Interviewer: What chemical problem does this site pose for a binder?

Designer: The target, a CARDB domain-containing protein from Paenibacillus, presents a face of beta strands where hydrophobic side chains lie among histidine, arginine and aspartate. A binder has to cover the greasy parts while leaving the polar groups with partners. Every structure and outcome here is computed by a model, and none is measured.

Interviewer: The target sequence is: MSIFRLDAVEYGRIDARYIQSVDLTITNTGGEAFDVLIHGYYPHGVYYVGLVHAAAGATVTVPDITNQNLTFSLLLVTNINYTYSTQITVHAKNQGQLVAVFSNSDFYAIE

The starting nanobody is: QVQLQESGGGLVQAGGSLRLSCAASGYTYSIFFMGWYRQAPGKEREFVAAIDRGSTTMYADSVKGRFTISRDNAKNTVYLQMNSLKPEDTAVYYCAAFRVEPEGLDIYWGQGTQVTVSS

The predicted pose of the binder on its target:
């Protein structure tokens, strides 16, 4: 199982005050299909749960995960033992406007 | 800290079933999900199944449809029901617990329980 975590805090490098919602895109660049369990959580609890399937070479988008400009984390968990085929893009939006784009380098990752 | 105790391993014929249990004790308040890994001799440890606090499940493709993970939140215990067992399922099975902290992700491991599937 591989794990990816993105954290957004008020006044942080990823500043939660300007992030109302995100579009999460996952691209499988490998030859093995995998699933991704997606948690969005505030310090006090889970506010989003999703499960997606990424066939080999596929791109899957989960639109409009609402974070409400609050401190949040995204936790992505895969059913594969490696990270190199999981390409992640996060489009952060505020009031319908794109304010930031995050990628794999913005996530803490564990194989 | 967190202590994990597996049980339910053993010897079983191909096509048979086993039920593994993993009891968590100690500071379990912030455990986000629990799961099972396995390691065959000479191989790397591989993911088998996981369950989150809301009972959402995830499985390795090699065990989908044969294995079922479940939990009893009152007992801080997870179960792995293993059906239609094959010789290639032979491994030491490890329970894992995942705690999410502000500063990182902590992973706690059990001691392992042997599962042997004979042909």
């Amino acid at each position: 199982m591989s794990i990816f975590r993105l954290d957004a805090v008020e006044y942080g490098r990823i500043d939660a005050r300007y992030i109302q919602s995100v579009d999460l895109t996952i691209t499988n660049t490998g030859g093995e299909a995998f699933d991704v369990l997606i948690h969005g959580y505030y310090p006090h609890g889970v506010y989003y749960v999703g499960l997606v399937h990424a066939a080999a070479g596929a791109t899957v988008t989960v639109p409009d995960i609402t974070n409400q400009n609050l401190t949040f984390s995204l936790l992505l968990v895969t059913n594969i033992n490696y990270t190199y085929s999981t390409q992640i893009t996060v489009h952060a939006k505020n009031q319908g406007q794109l304010v930031a784009v995050f990628s794999n380098s913005d996530f803490y990752a564990i194989e | 800290q967190v202590q994990l105790q597996e049980s339910g391993g053993g010897l079983v014929q191909a096509g048979g079933s086993l039920r593994l249990s993993c009891a968590a004790s100690g500071y379990t308040y912030s455990i986000f999900f629990m799961g099972w890994y396995r390691q065959a001799p000479g191989k790397e440890r591989e993911f088998v199944a996981a369950i989150d606090r809301g009972s959402t499940t995830m499985y390795a493709d090699s065990v989908k449809g044969r294995f079922t993970i479940s939990r009893d939140n009152a007992k801080n215990t997870v179960y792995l029901q293993m059906n239609s067992l094959k010789p290639e399922d032979t491994a030491v099975y490890y329970c894992a617990a995942f705690r999410v902290e502000p500063e990182g992700l902590d992973i706690y491991w059990g001691q392992g329980t042997q599962v042997t599937v004979s042909s």

How do they meet?

Designer: Through all three binding loops, CDR1 to CDR3, and part of the framework. Numbering runs sequentially along each chain rather than by an antibody scheme, and every substitution is in the binder. The starting design is the current lead.

Interviewer: What does aspartate 52 to threonine do?

Designer: Asp52, in CDR2, rests against the target's His39 and hydrogen bonds to it. Computed binding goes down sharply, and the model cannot place the mutant reliably. A hydroxyl is probably a poor stand-in for a carboxylate beside this histidine.

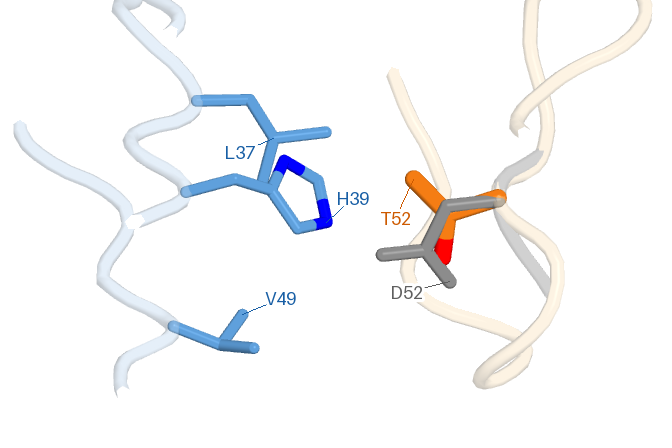
Aspartate 52 to threonine, overlaid on the earlier design's pose, with the old side chain gray, the new one orange, and target Leu37, His39 and Val49 blue. Only one of the repeated predictions is pictured each time, with dashes for its possible hydrogen bonds; the description keeps to bonds found in a majority of the models.

Interviewer: And leucine 105 to valine?

Designer: Leu105, in CDR3, lies against the target's Ile3 and Ile110. The mutant comes out behind in the prediction, with no dependable placement. Valine is still hydrophobic but may be too short to fill the space.

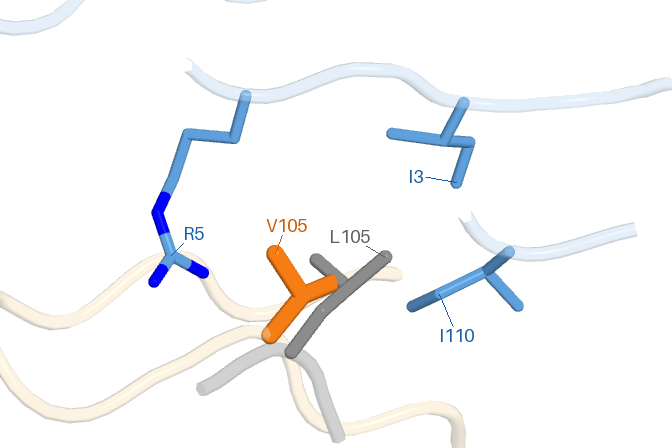
Leucine 105 to valine, with target Ile3, Arg5 and Ile110.

Interviewer: What about glycine 104 to asparagine?

Designer: Gly104, also in CDR3, makes a backbone hydrogen bond with the target's Arg5. This is a predicted loss, and the binding geometry is uncertain. Glycine permits backbone angles that other residues resist, which this loop may need.

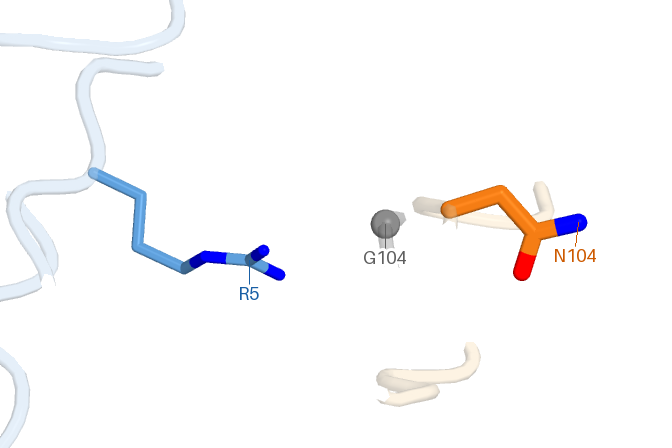
Glycine 104 to asparagine, overlaid on the earlier design's pose, with target Arg5.

Interviewer: How does aspartate 52 to isoleucine fare?

Designer: It replaces the hydrogen bond partner of the target's His39. The mutant is far less likely to bind, by the model, and no convincing complex emerges. Isoleucine's side chain cannot hydrogen bond, so it would presumably leave the histidine unsatisfied.

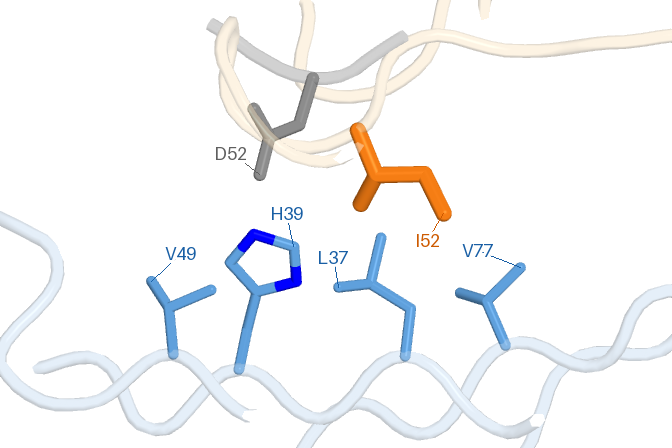
Aspartate 52 to isoleucine, overlaid on the earlier design's pose, with target Leu37, His39, Val49 and Val77.

Interviewer: And glycine 104 to aspartate?

Designer: Here again is the glycine with a backbone bond to the target's Arg5. The mutant is inferior by the score, and its placement is unresolved. Aspartate could in principle pair with arginine, but giving up glycine seems to cost more than any attraction returns.

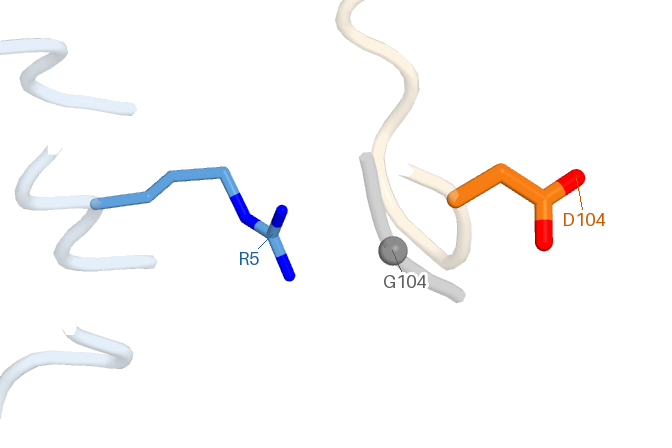
Glycine 104 to aspartate, with target Arg5.

Interviewer: What happens with phenylalanine 98 to leucine?

Designer: Phe98, in CDR3, touches the target's Met1 and Ile3. Computed binding goes up sharply, and this mutant becomes the current lead. Leu98 keeps only the Ile3 contact. The binder's Leu105 gains contact with target Arg5 and Tyr108, while its framework Tyr37 leaves target Met1. Removing the bulky ring may let CDR3 settle better against the strands.

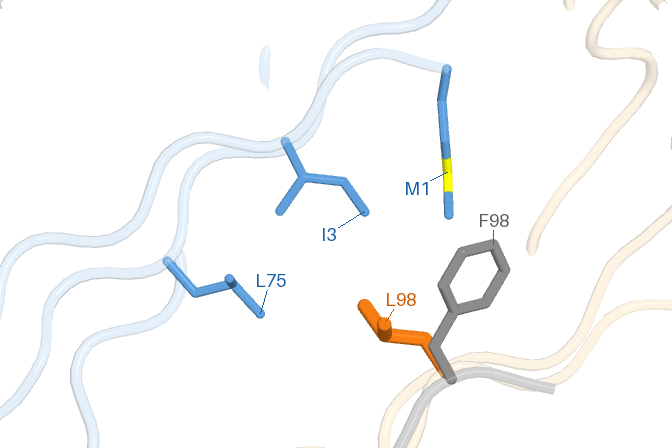
Phenylalanine 98 to leucine, with target Met1, Ile3 and Leu75.

Interviewer: What about threonine 57 to isoleucine?

Designer: Thr57, in CDR2, only grazes the target's Leu51. The result is a large predicted loss. Ile57 grazes the same residue, and the binder's Asp61 moves away from the like-charged target Asp35, which should if anything help. The contacts do not explain this result.

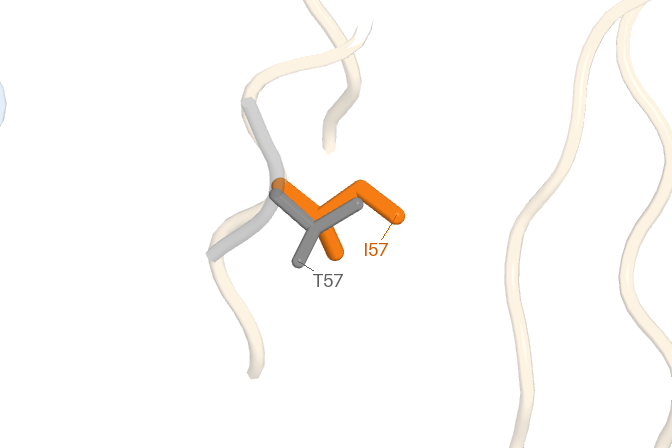
Threonine 57 to isoleucine, with no target residue close enough to draw.

Interviewer: And methionine 58 to asparagine?

Designer: Met58, in CDR2, stretches across the target's Asp35, Val36, Leu37, Val77, Thr78 and Asn79. The mutant comes out far behind in the prediction, without a trustworthy docking. A short polar amide probably cannot cover the hydrophobic part of that patch.

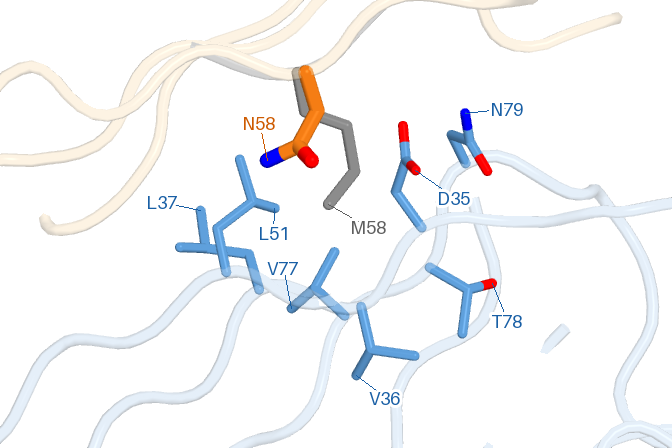
Methionine 58 to asparagine, overlaid on the earlier design's pose, with target residues including Asp35, Leu37, Val77 and Asn79.

Interviewer: What does leucine 105 to glutamine do?

Designer: In the current lead, Leu105 sits against the target's Arg5, Tyr108 and Ile110. Computed binding goes down a long way. Gln105 still touches Arg5 and Ile110 and adds a hydrogen bond to Arg5, but loses Tyr108. The new bond apparently does not repay the lost hydrophobic packing.

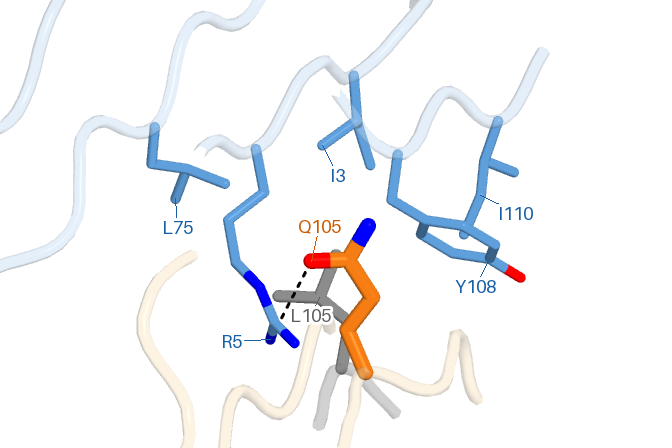
Leucine 105 to glutamine, with target Ile3, Arg5, Leu75, Tyr108 and Ile110.

Interviewer: How about glutamate 101 to threonine?

Designer: Glu101, in CDR3, has a backbone hydrogen bond with the target's Arg5. The prediction is essentially unchanged, so the current lead keeps glutamate. Thr101 retains that bond, though the binder's Pro102 loses its own to Arg5. The negative charge appears dispensable.

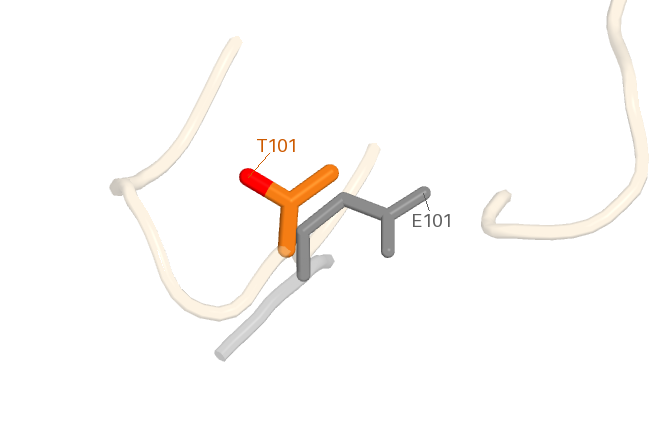
Glutamate 101 to threonine, with no target residue close enough to draw.

Interviewer: And glutamate 101 to tyrosine?

Designer: Glutamate's contact is that same backbone bond to target Arg5. This mutant is far inferior by the score. Yet the bond survives, and the binder's Tyr37 and Thr56 gain contacts with target Met1 and Val49, respectively. Nothing there accounts for the loss, though a large ring might disturb the loop.

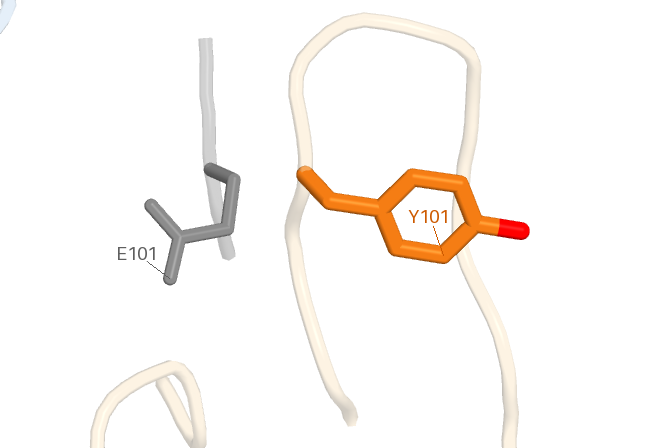
Glutamate 101 to tyrosine, with no target residue near enough to show.

Interviewer: What happens with phenylalanine 33 to tryptophan?

Designer: Phe33, in CDR1, nestles against the target's Leu37, His39 and Val77. The model makes this mutant much less likely to bind. Trp33 keeps Val77 but trades Leu37 and His39 for target Met1. Elsewhere, binder Tyr37 and Thr56 reach target Met1 and Val49, and binder Arg45 gains a backbone hydrogen bond with target Asn81. The larger ring probably fits the original site poorly, and the extra contacts do not seem to compensate.

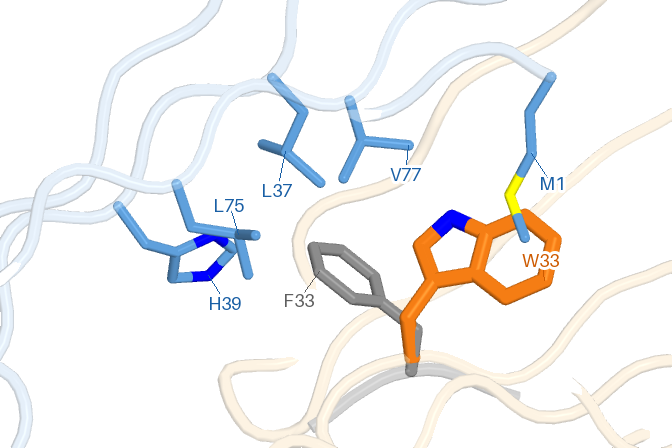
Phenylalanine 33 to tryptophan, with target Met1, Leu37, His39, Leu75 and Val77.

Interviewer: And leucine 105 to isoleucine?

Designer: Leu105 touches the target's Arg5, Tyr108 and Ile110. This is a predicted gain, and Ile105 joins Leu98 in the current lead. It touches the same residues, while binder Met58 loses target Val36 and binder Gly104 loses its backbone bond to Arg5. The contacts alone do not explain the gain. Isoleucine has the bulk that valine lacks and the hydrophobicity that glutamine lacks, and its branching may fit better than leucine's.

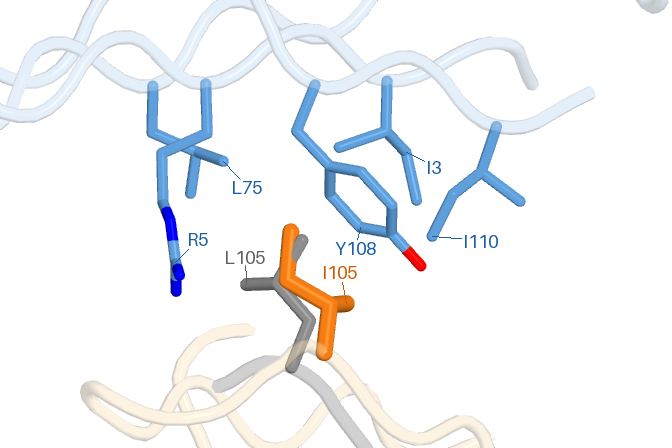
Leucine 105 to isoleucine, with target Ile3, Arg5, Leu75, Tyr108 and Ile110.

Interviewer: What about glutamate 101 to alanine?

Designer: Glu101 still makes its backbone bond with target Arg5. Computed binding stays about level, and the substitution is not carried forward. Ala101 preserves the bond, and binder Met58 regains target Val36. As with threonine, this suggests that the backbone does the work here.

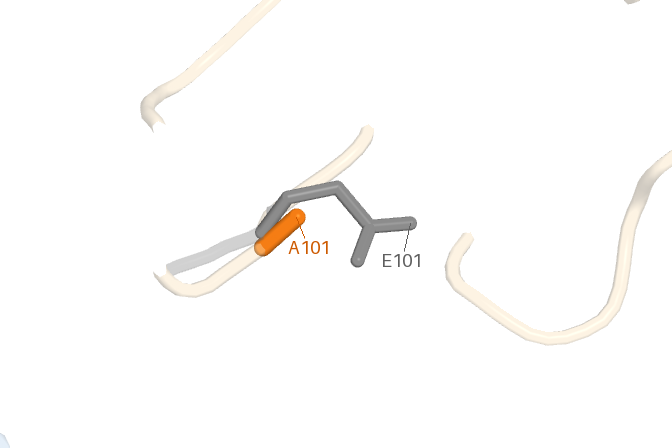
Glutamate 101 to alanine, with no target residue close enough to draw.

Interviewer: How does methionine 58 to leucine fare?

Designer: Met58 now contacts the target's Met1, Val77, Thr78 and Asn79. The mutant comes out ahead in the prediction and becomes the current lead. Leu58 exchanges Met1 for target Leu37 and keeps the rest, while binder Thr56 picks up target Val49. Leucine is nonpolar, unlike asparagine, and less flexible than methionine, so it may sit more snugly on this patch.

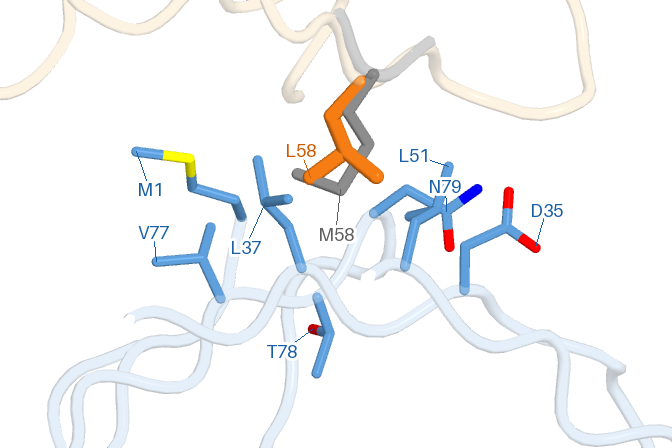
Methionine 58 to leucine, with target residues including Met1, Leu37, Val77, Thr78 and Asn79.

Interviewer: What does glycine 104 to aspartate do in this background?

Designer: Gly104 now only brushes the target's Arg5. The predicted loss is large, and the model finds no reliable arrangement. With so little direct contact at stake, glycine's value probably lies in the loop shape it allows or the room it leaves.

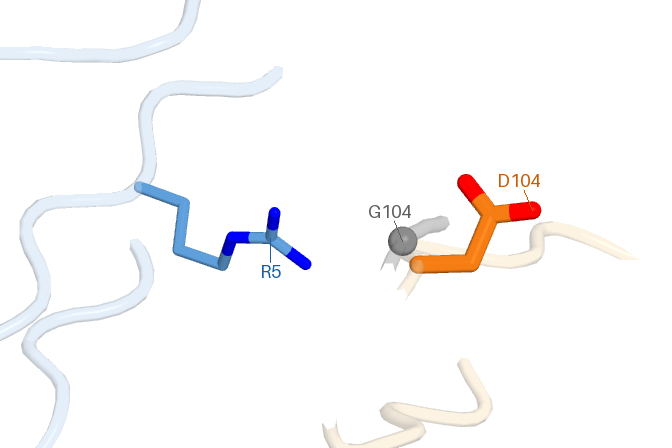
Glycine 104 to aspartate, with target Arg5.

Interviewer: And aspartate 52 to arginine?

Designer: Asp52 still touches and hydrogen bonds to the target's His39. Computed binding goes down steeply, leaving the complex ill defined. Arginine is much longer and reverses the charge. Together with threonine and isoleucine, it suggests that this spot needs a short acidic side chain.

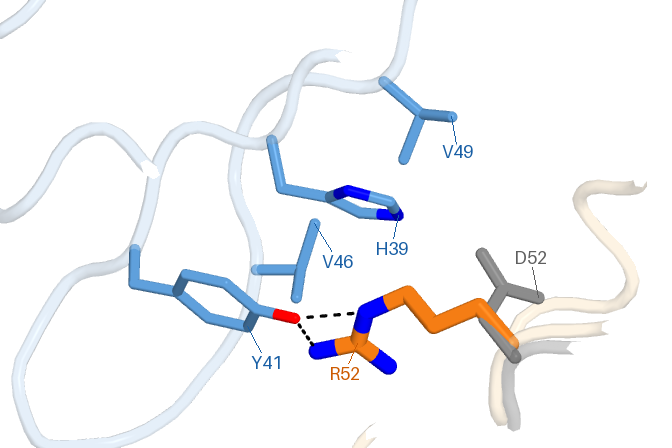
Aspartate 52 to arginine, with target His39, Tyr41, Val46 and Val49.

Interviewer: What about phenylalanine 33 to isoleucine?

Designer: Phe33 covers the target's Leu37, His39 and Val77. The mutant is far inferior by the score and cannot be positioned with any certainty. Since tryptophan also loses, hydrophobicity alone seems insufficient, and a flat ring of the right size probably matters.

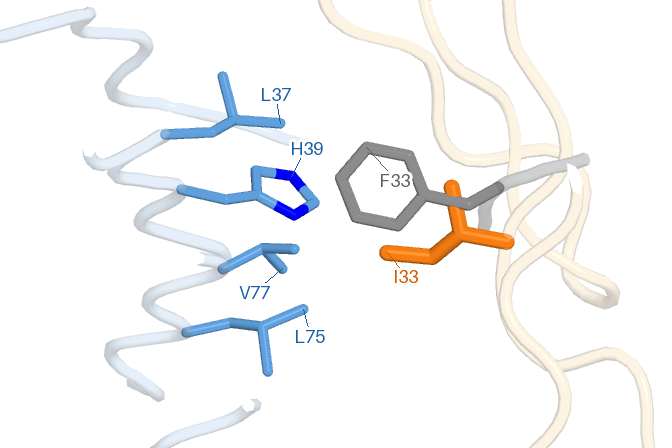
Phenylalanine 33 to isoleucine, with target Leu37, His39, Leu75 and Val77.

Interviewer: Which design stands highest overall?

Designer: The one combining phenylalanine 98 to leucine, leucine 105 to isoleucine and methionine 58 to leucine, which comes out far ahead of the start in the prediction. Its sequence is: QVQLQESGGGLVQAGGSLRLSCAASGYTYSIFFMGWYRQAPGKEREFVAAIDRGSTTLYADSVKGRFTISRDNAKNTVYLQMNSLKPEDTAVYYCAALRVEPEGIDIYWGQGTQVTVSS

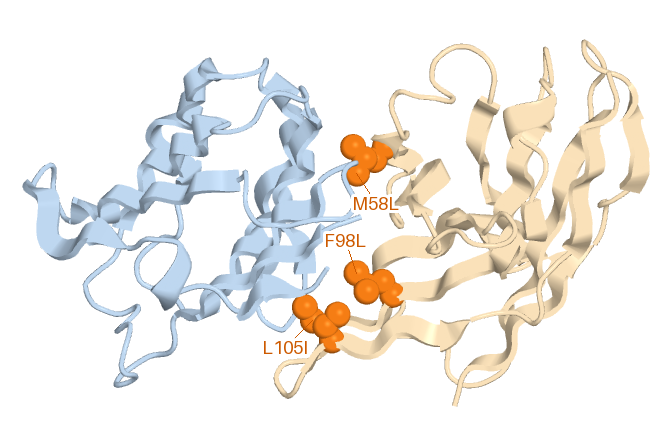
The whole final complex, with the target pale blue, the binder pale orange, and side chains that differ from the start as orange spheres.

Interviewer: So what does this target want from a binder?

Designer: In the confidently modelled final interface, the binder's Phe32 covers target His39, Tyr41, Val46 and Leu75, with binder Val100 also against Tyr41. The binder's Phe47 meets target Met1, Asn79 and Asn81, and its Lys64 forms a salt bridge with target Asp35. No mutant probes those positions, so their importance is only inferred.

Where there are comparisons, the predictions favor closely fitted hydrophobic side chains on the binder: phenylalanine at 33 and leucine at 58 over target Leu37 and Val77, leucine at 98 against target Ile3, and isoleucine at 105 beside target Arg5 and Ile110. They also favor aspartate at 52 as the partner of target His39, threonine at 57, and glycine at 104 in a loop whose backbone bonds to target Arg5. Binder position 101 accepts glutamate, threonine or alanine, but not tyrosine. By the model, the other things to avoid are polar amides at 58 and 105, a shorter side chain at 105, a ring at 98, and either enlarging or removing the ring at 33.